Student: How does a small helical binder cover a site where exposed hydrophobic side chains sit among threonines and charges of both signs? The target is pyrrolidone-carboxylate peptidase from Bacillota, and the binder has 84 residues.

Target sequence: MKILVTGFDPFAGAQQNPAWEAVSRLPQQLGRATIVSLQVPTIFNRSAAIVHAAIQRERPDVVVSVGQAGGRSALSLERVAINLDDARIADNAGQAPHDQPIQLAGATAYFTQLPVKAMRTAIRQAGVPAQLSTTAGIFVCNHLMYQVQYQRATEFSTLKAGFIHIPYLPSQVVDRPGVPSLALTEAVKGLTAALSVL

Starting binder: GEFEILLKRNMKEADKLKEKFKKYIKDYEKIENNEDLREDLEELKELKEEIEKMSKNGNYNIEFFEYLAKFIATAEYIIEELKR

Tutor: It has to bury the greasy patches while giving their polar neighbors suitable partners. All structures and changes in binding here are computed predictions, with no measurement to confirm them.

Student: What do the binder substitutions R9F and A69L do?

Tutor: They make a far poorer predicted binder, with no reliable placement on the target. In the starting design, Arg9 of helix 1 hydrogen-bonds to the backbone of target Leu104 and Gly106, and Ala69 of helix 3 rests against target Ile82. Phenylalanine cannot make those bonds, and leucine may be too bulky.

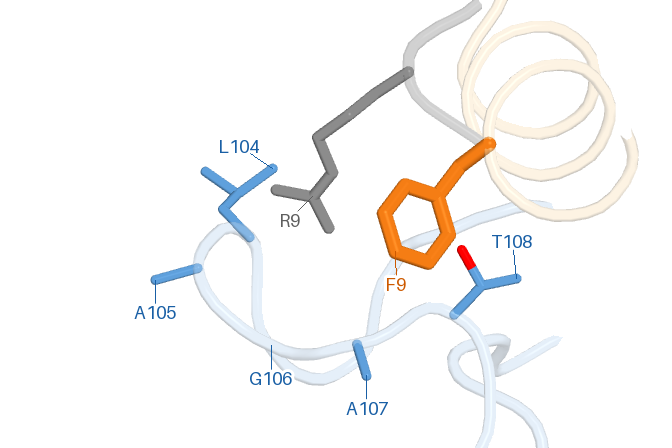
R9F is shown near target Leu104 and Gly106, with the old side chain gray, the new one orange and target residues blue. Each close-up shows one of several predicted models, with close polar atoms joined by dashes; the text counts only contacts that most of the models share.

Student: And I62M with A69D?

Tutor: This too is a much poorer predicted binder than the start, and its position is uncertain. Ile62, in helix 3, originally lies against target Asp86 and Asp99. Aspartate at 69 would bring a charge up to target Ile82, a plausible penalty, though the methionine may contribute.

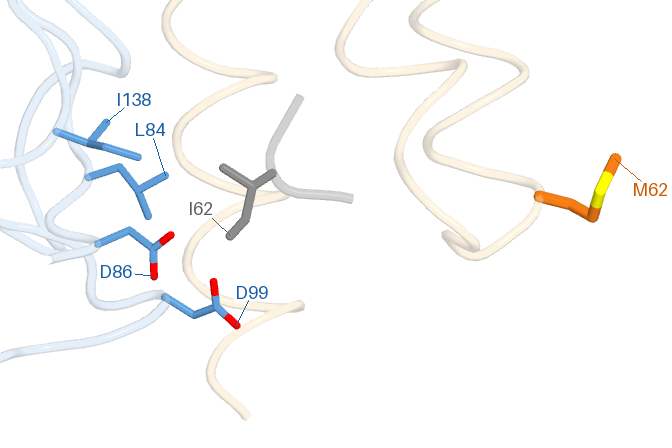
I62M is overlaid on the earlier pose, near target Asp86 and Asp99.

Student: How about D36P and K70E?

Tutor: The result is a far poorer predicted binder with no dependable pose. The backbone of Asp36, in helix 2, normally hydrogen-bonds to target Lys117, and Lys70, in helix 3, to the backbone of target Thr134. Proline may distort the helix, and glutamate cannot donate a hydrogen bond as lysine does.

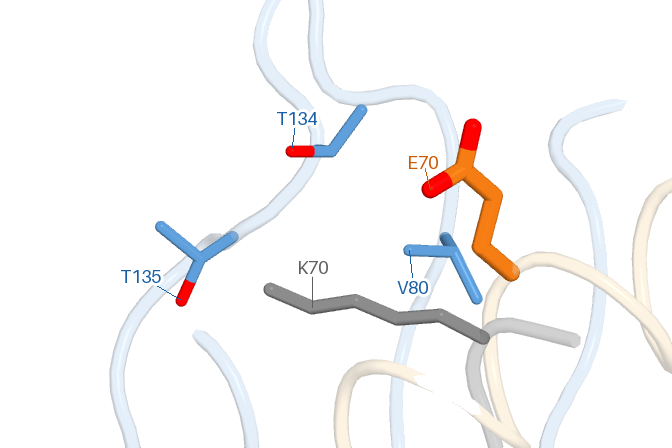
K70E is shown with target Val80, Thr134 and Thr135.

Student: What comes of F3L with I62T?

Tutor: A poorer predicted binder. Thr62 keeps contact with target Asp86 and adds a hydrogen bond to target Asp99. In helix 1, however, Phe3 lay against target Leu84, whereas Leu3 meets Asp99 instead, and binder Glu2 loses target Leu104.

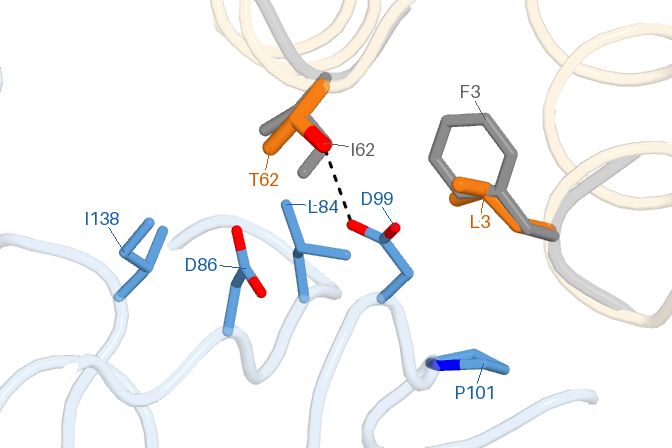
F3L and I62T appear beside target Leu84, Asp86 and Asp99.

Student: And I62T with Y77H?

Tutor: That variant is a better predicted binder and becomes the running best. Thr62 again bonds to target Asp99, which binder Phe3 now touches too. His77, in helix 3, leans on target Phe111 as tyrosine did. A hydroxyl plausibly suits the target's aspartates, which would implicate F3L in the previous loss, but neither variant isolates the threonine.

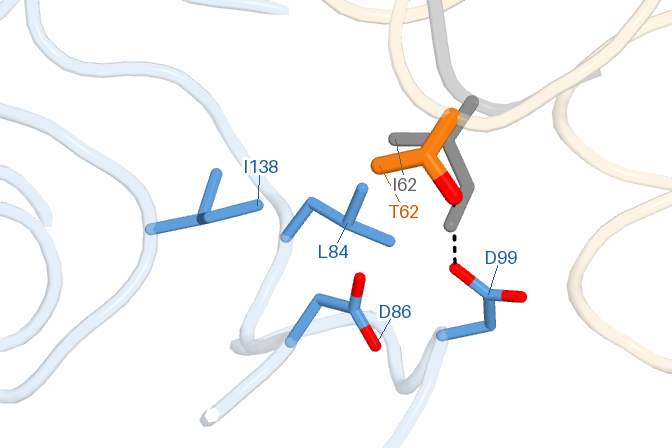
I62T is shown near target Asp86 and Asp99.

Student: What about E39K and D40S in helix 2?

Tutor: Against the new running best, it is a far poorer predicted binder and cannot be placed reliably. Glu39 had salt bridges to target Lys117 and Arg120, and Asp40 to target Arg79 and Lys117. Reversing one charge and removing the other probably turns attraction to this basic patch into repulsion.

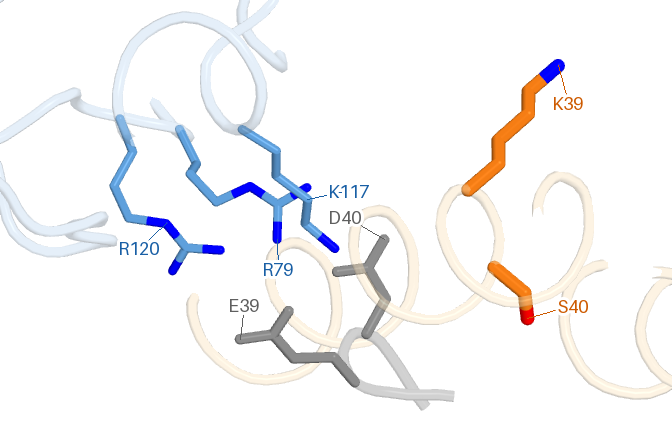
E39K and D40S are overlaid on the earlier pose, with target Arg79, Lys117 and Arg120.

Student: How do L6S and R9F fare?

Tutor: They give a poorer predicted binder. Leu6 covered target Pro101 and Arg9 bonded to the backbone of target Leu104, but neither replacement keeps a lasting contact. Binder Glu2 and Phe3 lose their packing too, suggesting that this end of helix 1 loosens.

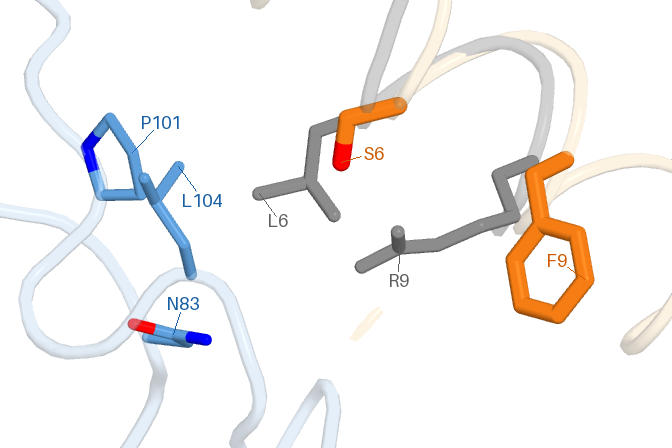
L6S and R9F appear with target Asn83, Pro101 and Leu104.

Student: What happens with K30E and K70Q?

Tutor: This is a better predicted binder, and both substitutions carry forward. Loop position 30 has no stable target contact either way. Gln70 preserves lysine's packing and backbone hydrogen bond at target Thr134, without the charge. Binder Glu43 gains a hydrogen bond to Thr134, while binder Asp36 loses a salt bridge to target Lys117. A more negative binder may suit the basic patch, though neither substitution can be credited alone.

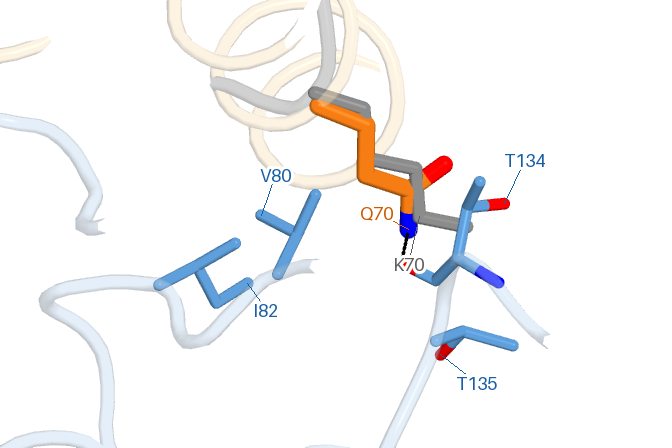
K70Q is shown beside target Thr134 and Thr135.

Student: And T62I with I72M?

Tutor: The pair yields a poorer predicted binder, despite some added contacts elsewhere. Met72, in helix 3, meets target Thr108 as isoleucine did. Ile62 touches target Leu84, Asp86 and Asp99 but gives up the hydrogen bond. That fits a preference for threonine, although methionine could also carry a cost.

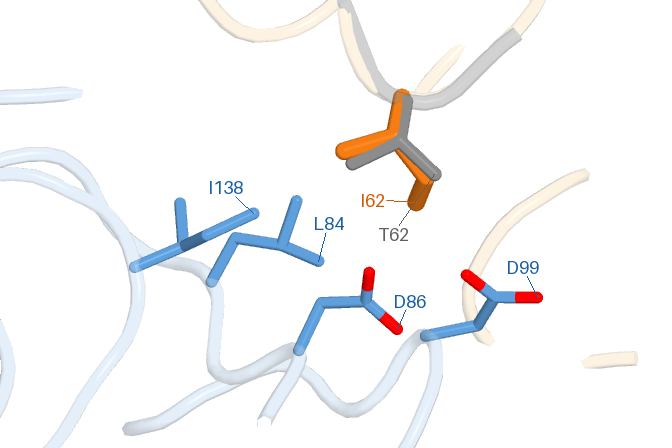
T62I appears among target Leu84, Asp86 and Asp99.

Student: What do E50K and E76K do?

Tutor: They leave a comparable predicted binder, so the running best stands. These positions, in helices 2 and 3, make no persistent target contact with either charge. Overall charge therefore seems to matter less than where a charge sits.

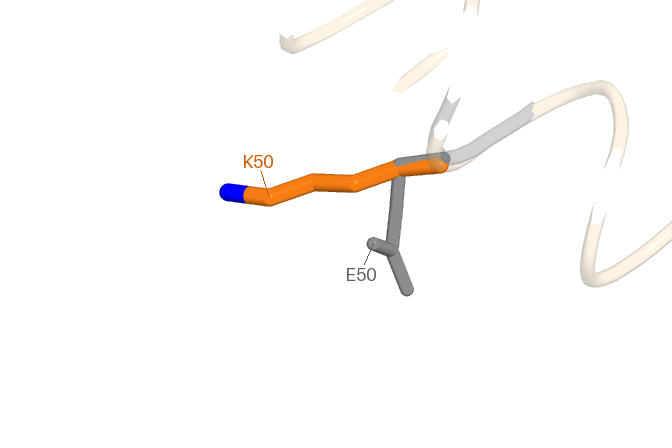
E50K is shown with no target residue near enough to draw.

Student: How about E2L and N33L?

Tutor: Together they make a better predicted binder, the new running best. Glu2 touched only target Pro101, while Leu2 reaches target Leu104 as well. A hydrocarbon side chain is a plausible match for that nonpolar pair. Loop position 33 has no steady partner before or after, but an indirect contribution remains possible.

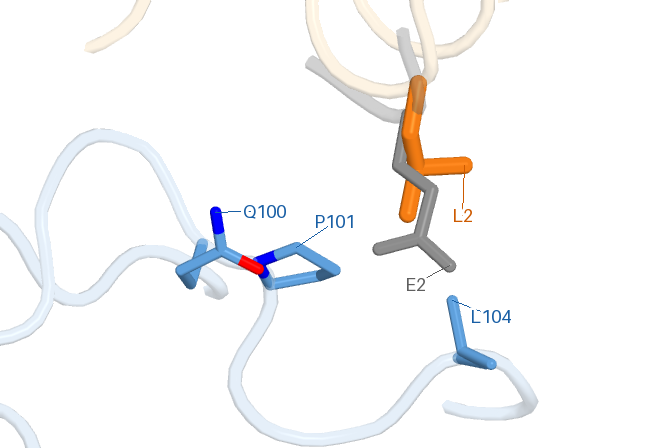
E2L is shown with target Pro101 and Leu104.

Student: And T74V with E80A, in helix 3?

Tutor: As a predicted binder it is about equal, and neither substitution is kept. Thr74 only grazes target Val80 and Phe111, and valine does likewise while also brushing target Thr134. Binder position 80 holds no contact in either form. Both seem peripheral.

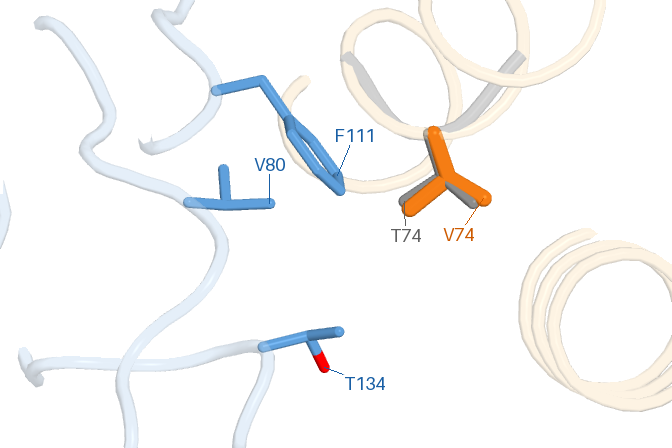
T74V appears near target Val80, Phe111 and Thr134.

Student: What follows from F65W and Q70S?

Tutor: A far poorer predicted binder, in a shifted pose. Phe65, in helix 3, sat against target Leu84, but tryptophan finds no stable partner. Ser70 trades glutamine's packing at target Thr134 for a glancing contact with Thr135, and binder Leu2, Phe3 and Glu43 lose contacts too. The larger ring may not fit, and serine may be too short.

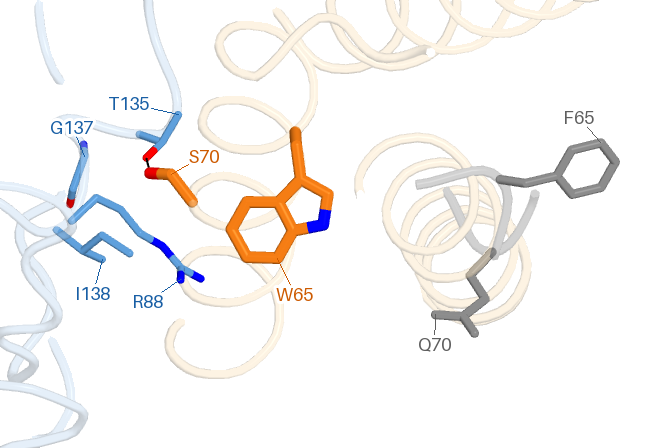
F65W and Q70S are shown near target Thr135 and Ile138, with the old binder overlaid on the new pose.

Student: And F65Y with E66Q?

Tutor: That is a poorer predicted binder. Tyr65 keeps target Leu84 and adds a hydrogen bond to the backbone of target Asn83, while Gln66 retains glutamate's contacts with target Ile82 and Ile138. Yet binder Leu2, Phe3 and Glu43 each lose an interaction. Accommodating the hydroxyl may disturb them, or the missing charge may matter.

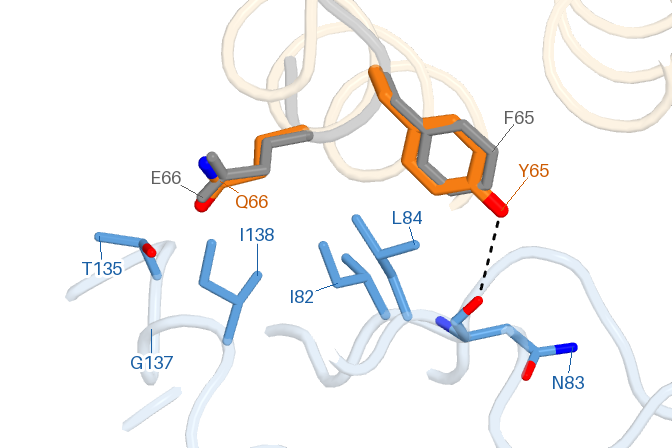
F65Y and E66Q appear with target Ile82, Asn83, Leu84 and Ile138.

Student: What about N10Q and E43D?

Tutor: The variant is a poorer predicted binder. In helix 1, Gln10 still touches target Thr108 but lacks asparagine's hydrogen bond, and binder Ile72 loses that threonine. In helix 2, Asp43 exchanges glutamate's bond to target Thr134 for a salt bridge with target Arg79. Side-chain length seems to matter even when the functional group is preserved.

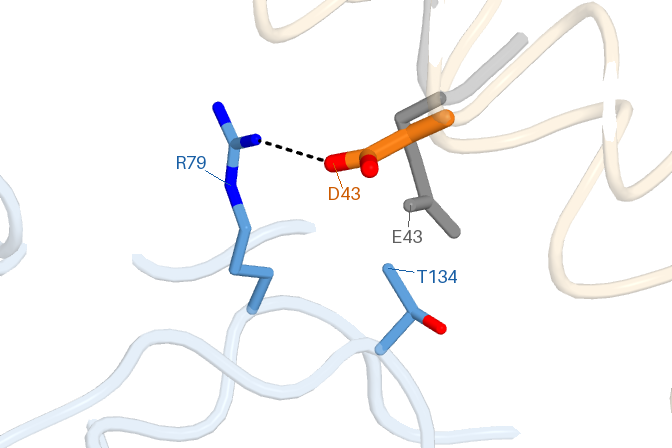
E43D is shown with target Arg79 and Thr134.

Student: How do E39R and A73G turn out?

Tutor: They produce a much poorer predicted binder. Arg39 loses glutamate's salt bridges to target Lys117 and Arg120, and probably repels them, as lysine would. In helix 3, Ala73 rested on target Val80, whereas glycine only skims target Ala109 and Phe111 and may weaken the helix.

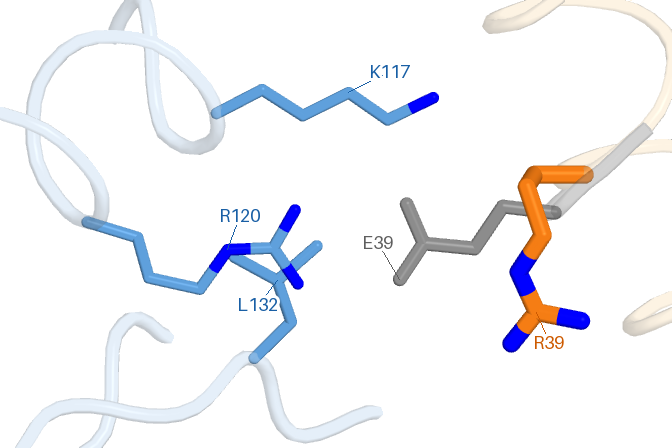
E39R appears near target Lys117, Arg120 and Leu132.

Student: And F3Y with A73S?

Tutor: This is a far poorer predicted binder. Tyr3 keeps target Asp99 but loses Leu84, while Ser73 stays against target Val80. Binder Thr62 gains a hydrogen bond to target Asp86, and binder Glu43 loses its bond to target Thr134. Both substitutions add hydroxyls where nonpolar groups met, which may be costly, though the contacts hardly explain so large a drop.

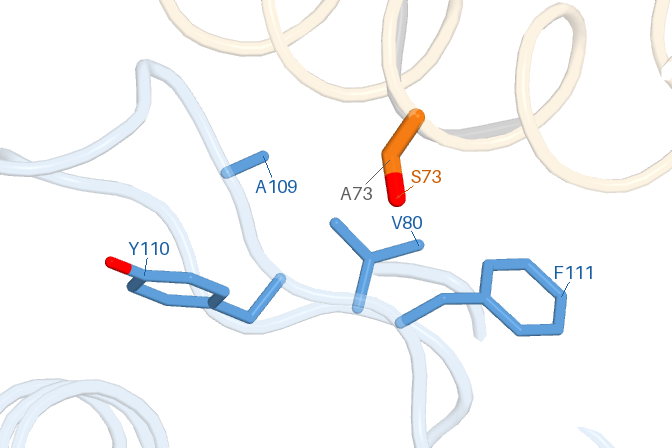
A73S is shown beside target Val80, Ala109 and Phe111.

Student: What do E13D and Q70M give?

Tutor: A much poorer predicted binder. Glu13, in helix 1, hydrogen-bonded to target Thr108, which the shorter aspartate apparently cannot reach, and binder Ile72 loses contact there too. Met70 lies against target Thr134, as glutamine did, and adds Thr135, but it has no amide to offer these polar residues. Either substitution could be responsible.

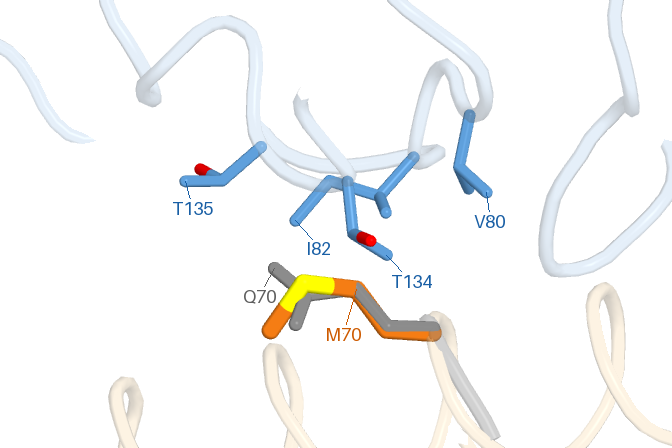
Q70M appears with target Thr134 and Thr135.

Student: Which design is best overall?

Tutor: The one carrying E2L, K30E, N33L, I62T, K70Q and Y77H. It is a far better predicted binder than the start, with a confidently modelled interface.

Its sequence: GLFEILLKRNMKEADKLKEKFKKYIKDYEEIELNEDLREDLEELKELKEEIEKMSKNGNYNTEFFEYLAQFIATAEHIIEELKR

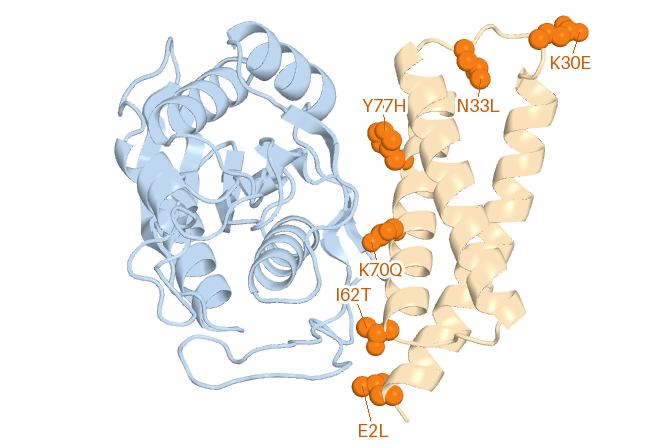
The final complex shows the target in pale blue and the binder in pale orange, with side chains that differ from the start as orange spheres.

Student: So what does this target want from a binder?

Tutor: The predictions favor acids at binder positions 39 and 40, facing target Arg79, Lys117 and Arg120. They favor nonpolar cover from binder Leu2 and Leu6 over target Pro101, and from binder Phe3 and Phe65 over target Leu84. Small alanines at 69 and 73 suit target Ile82 and Val80, and a ring at 77 meets target Phe111.

Polar partners appear to need the proper reach: binder Asn10 and Glu13 for target Thr108, binder Glu43 and Gln70 for target Thr134, and binder Thr62 for target Asp99.

Because the substitutions come in pairs, each preference is an inference. With that caution, the predictions argue against positive charge at binder position 39, proline at 36, bulk or charge at 69, glycine or serine at 73, and replacing the phenylalanines at 3 and 65.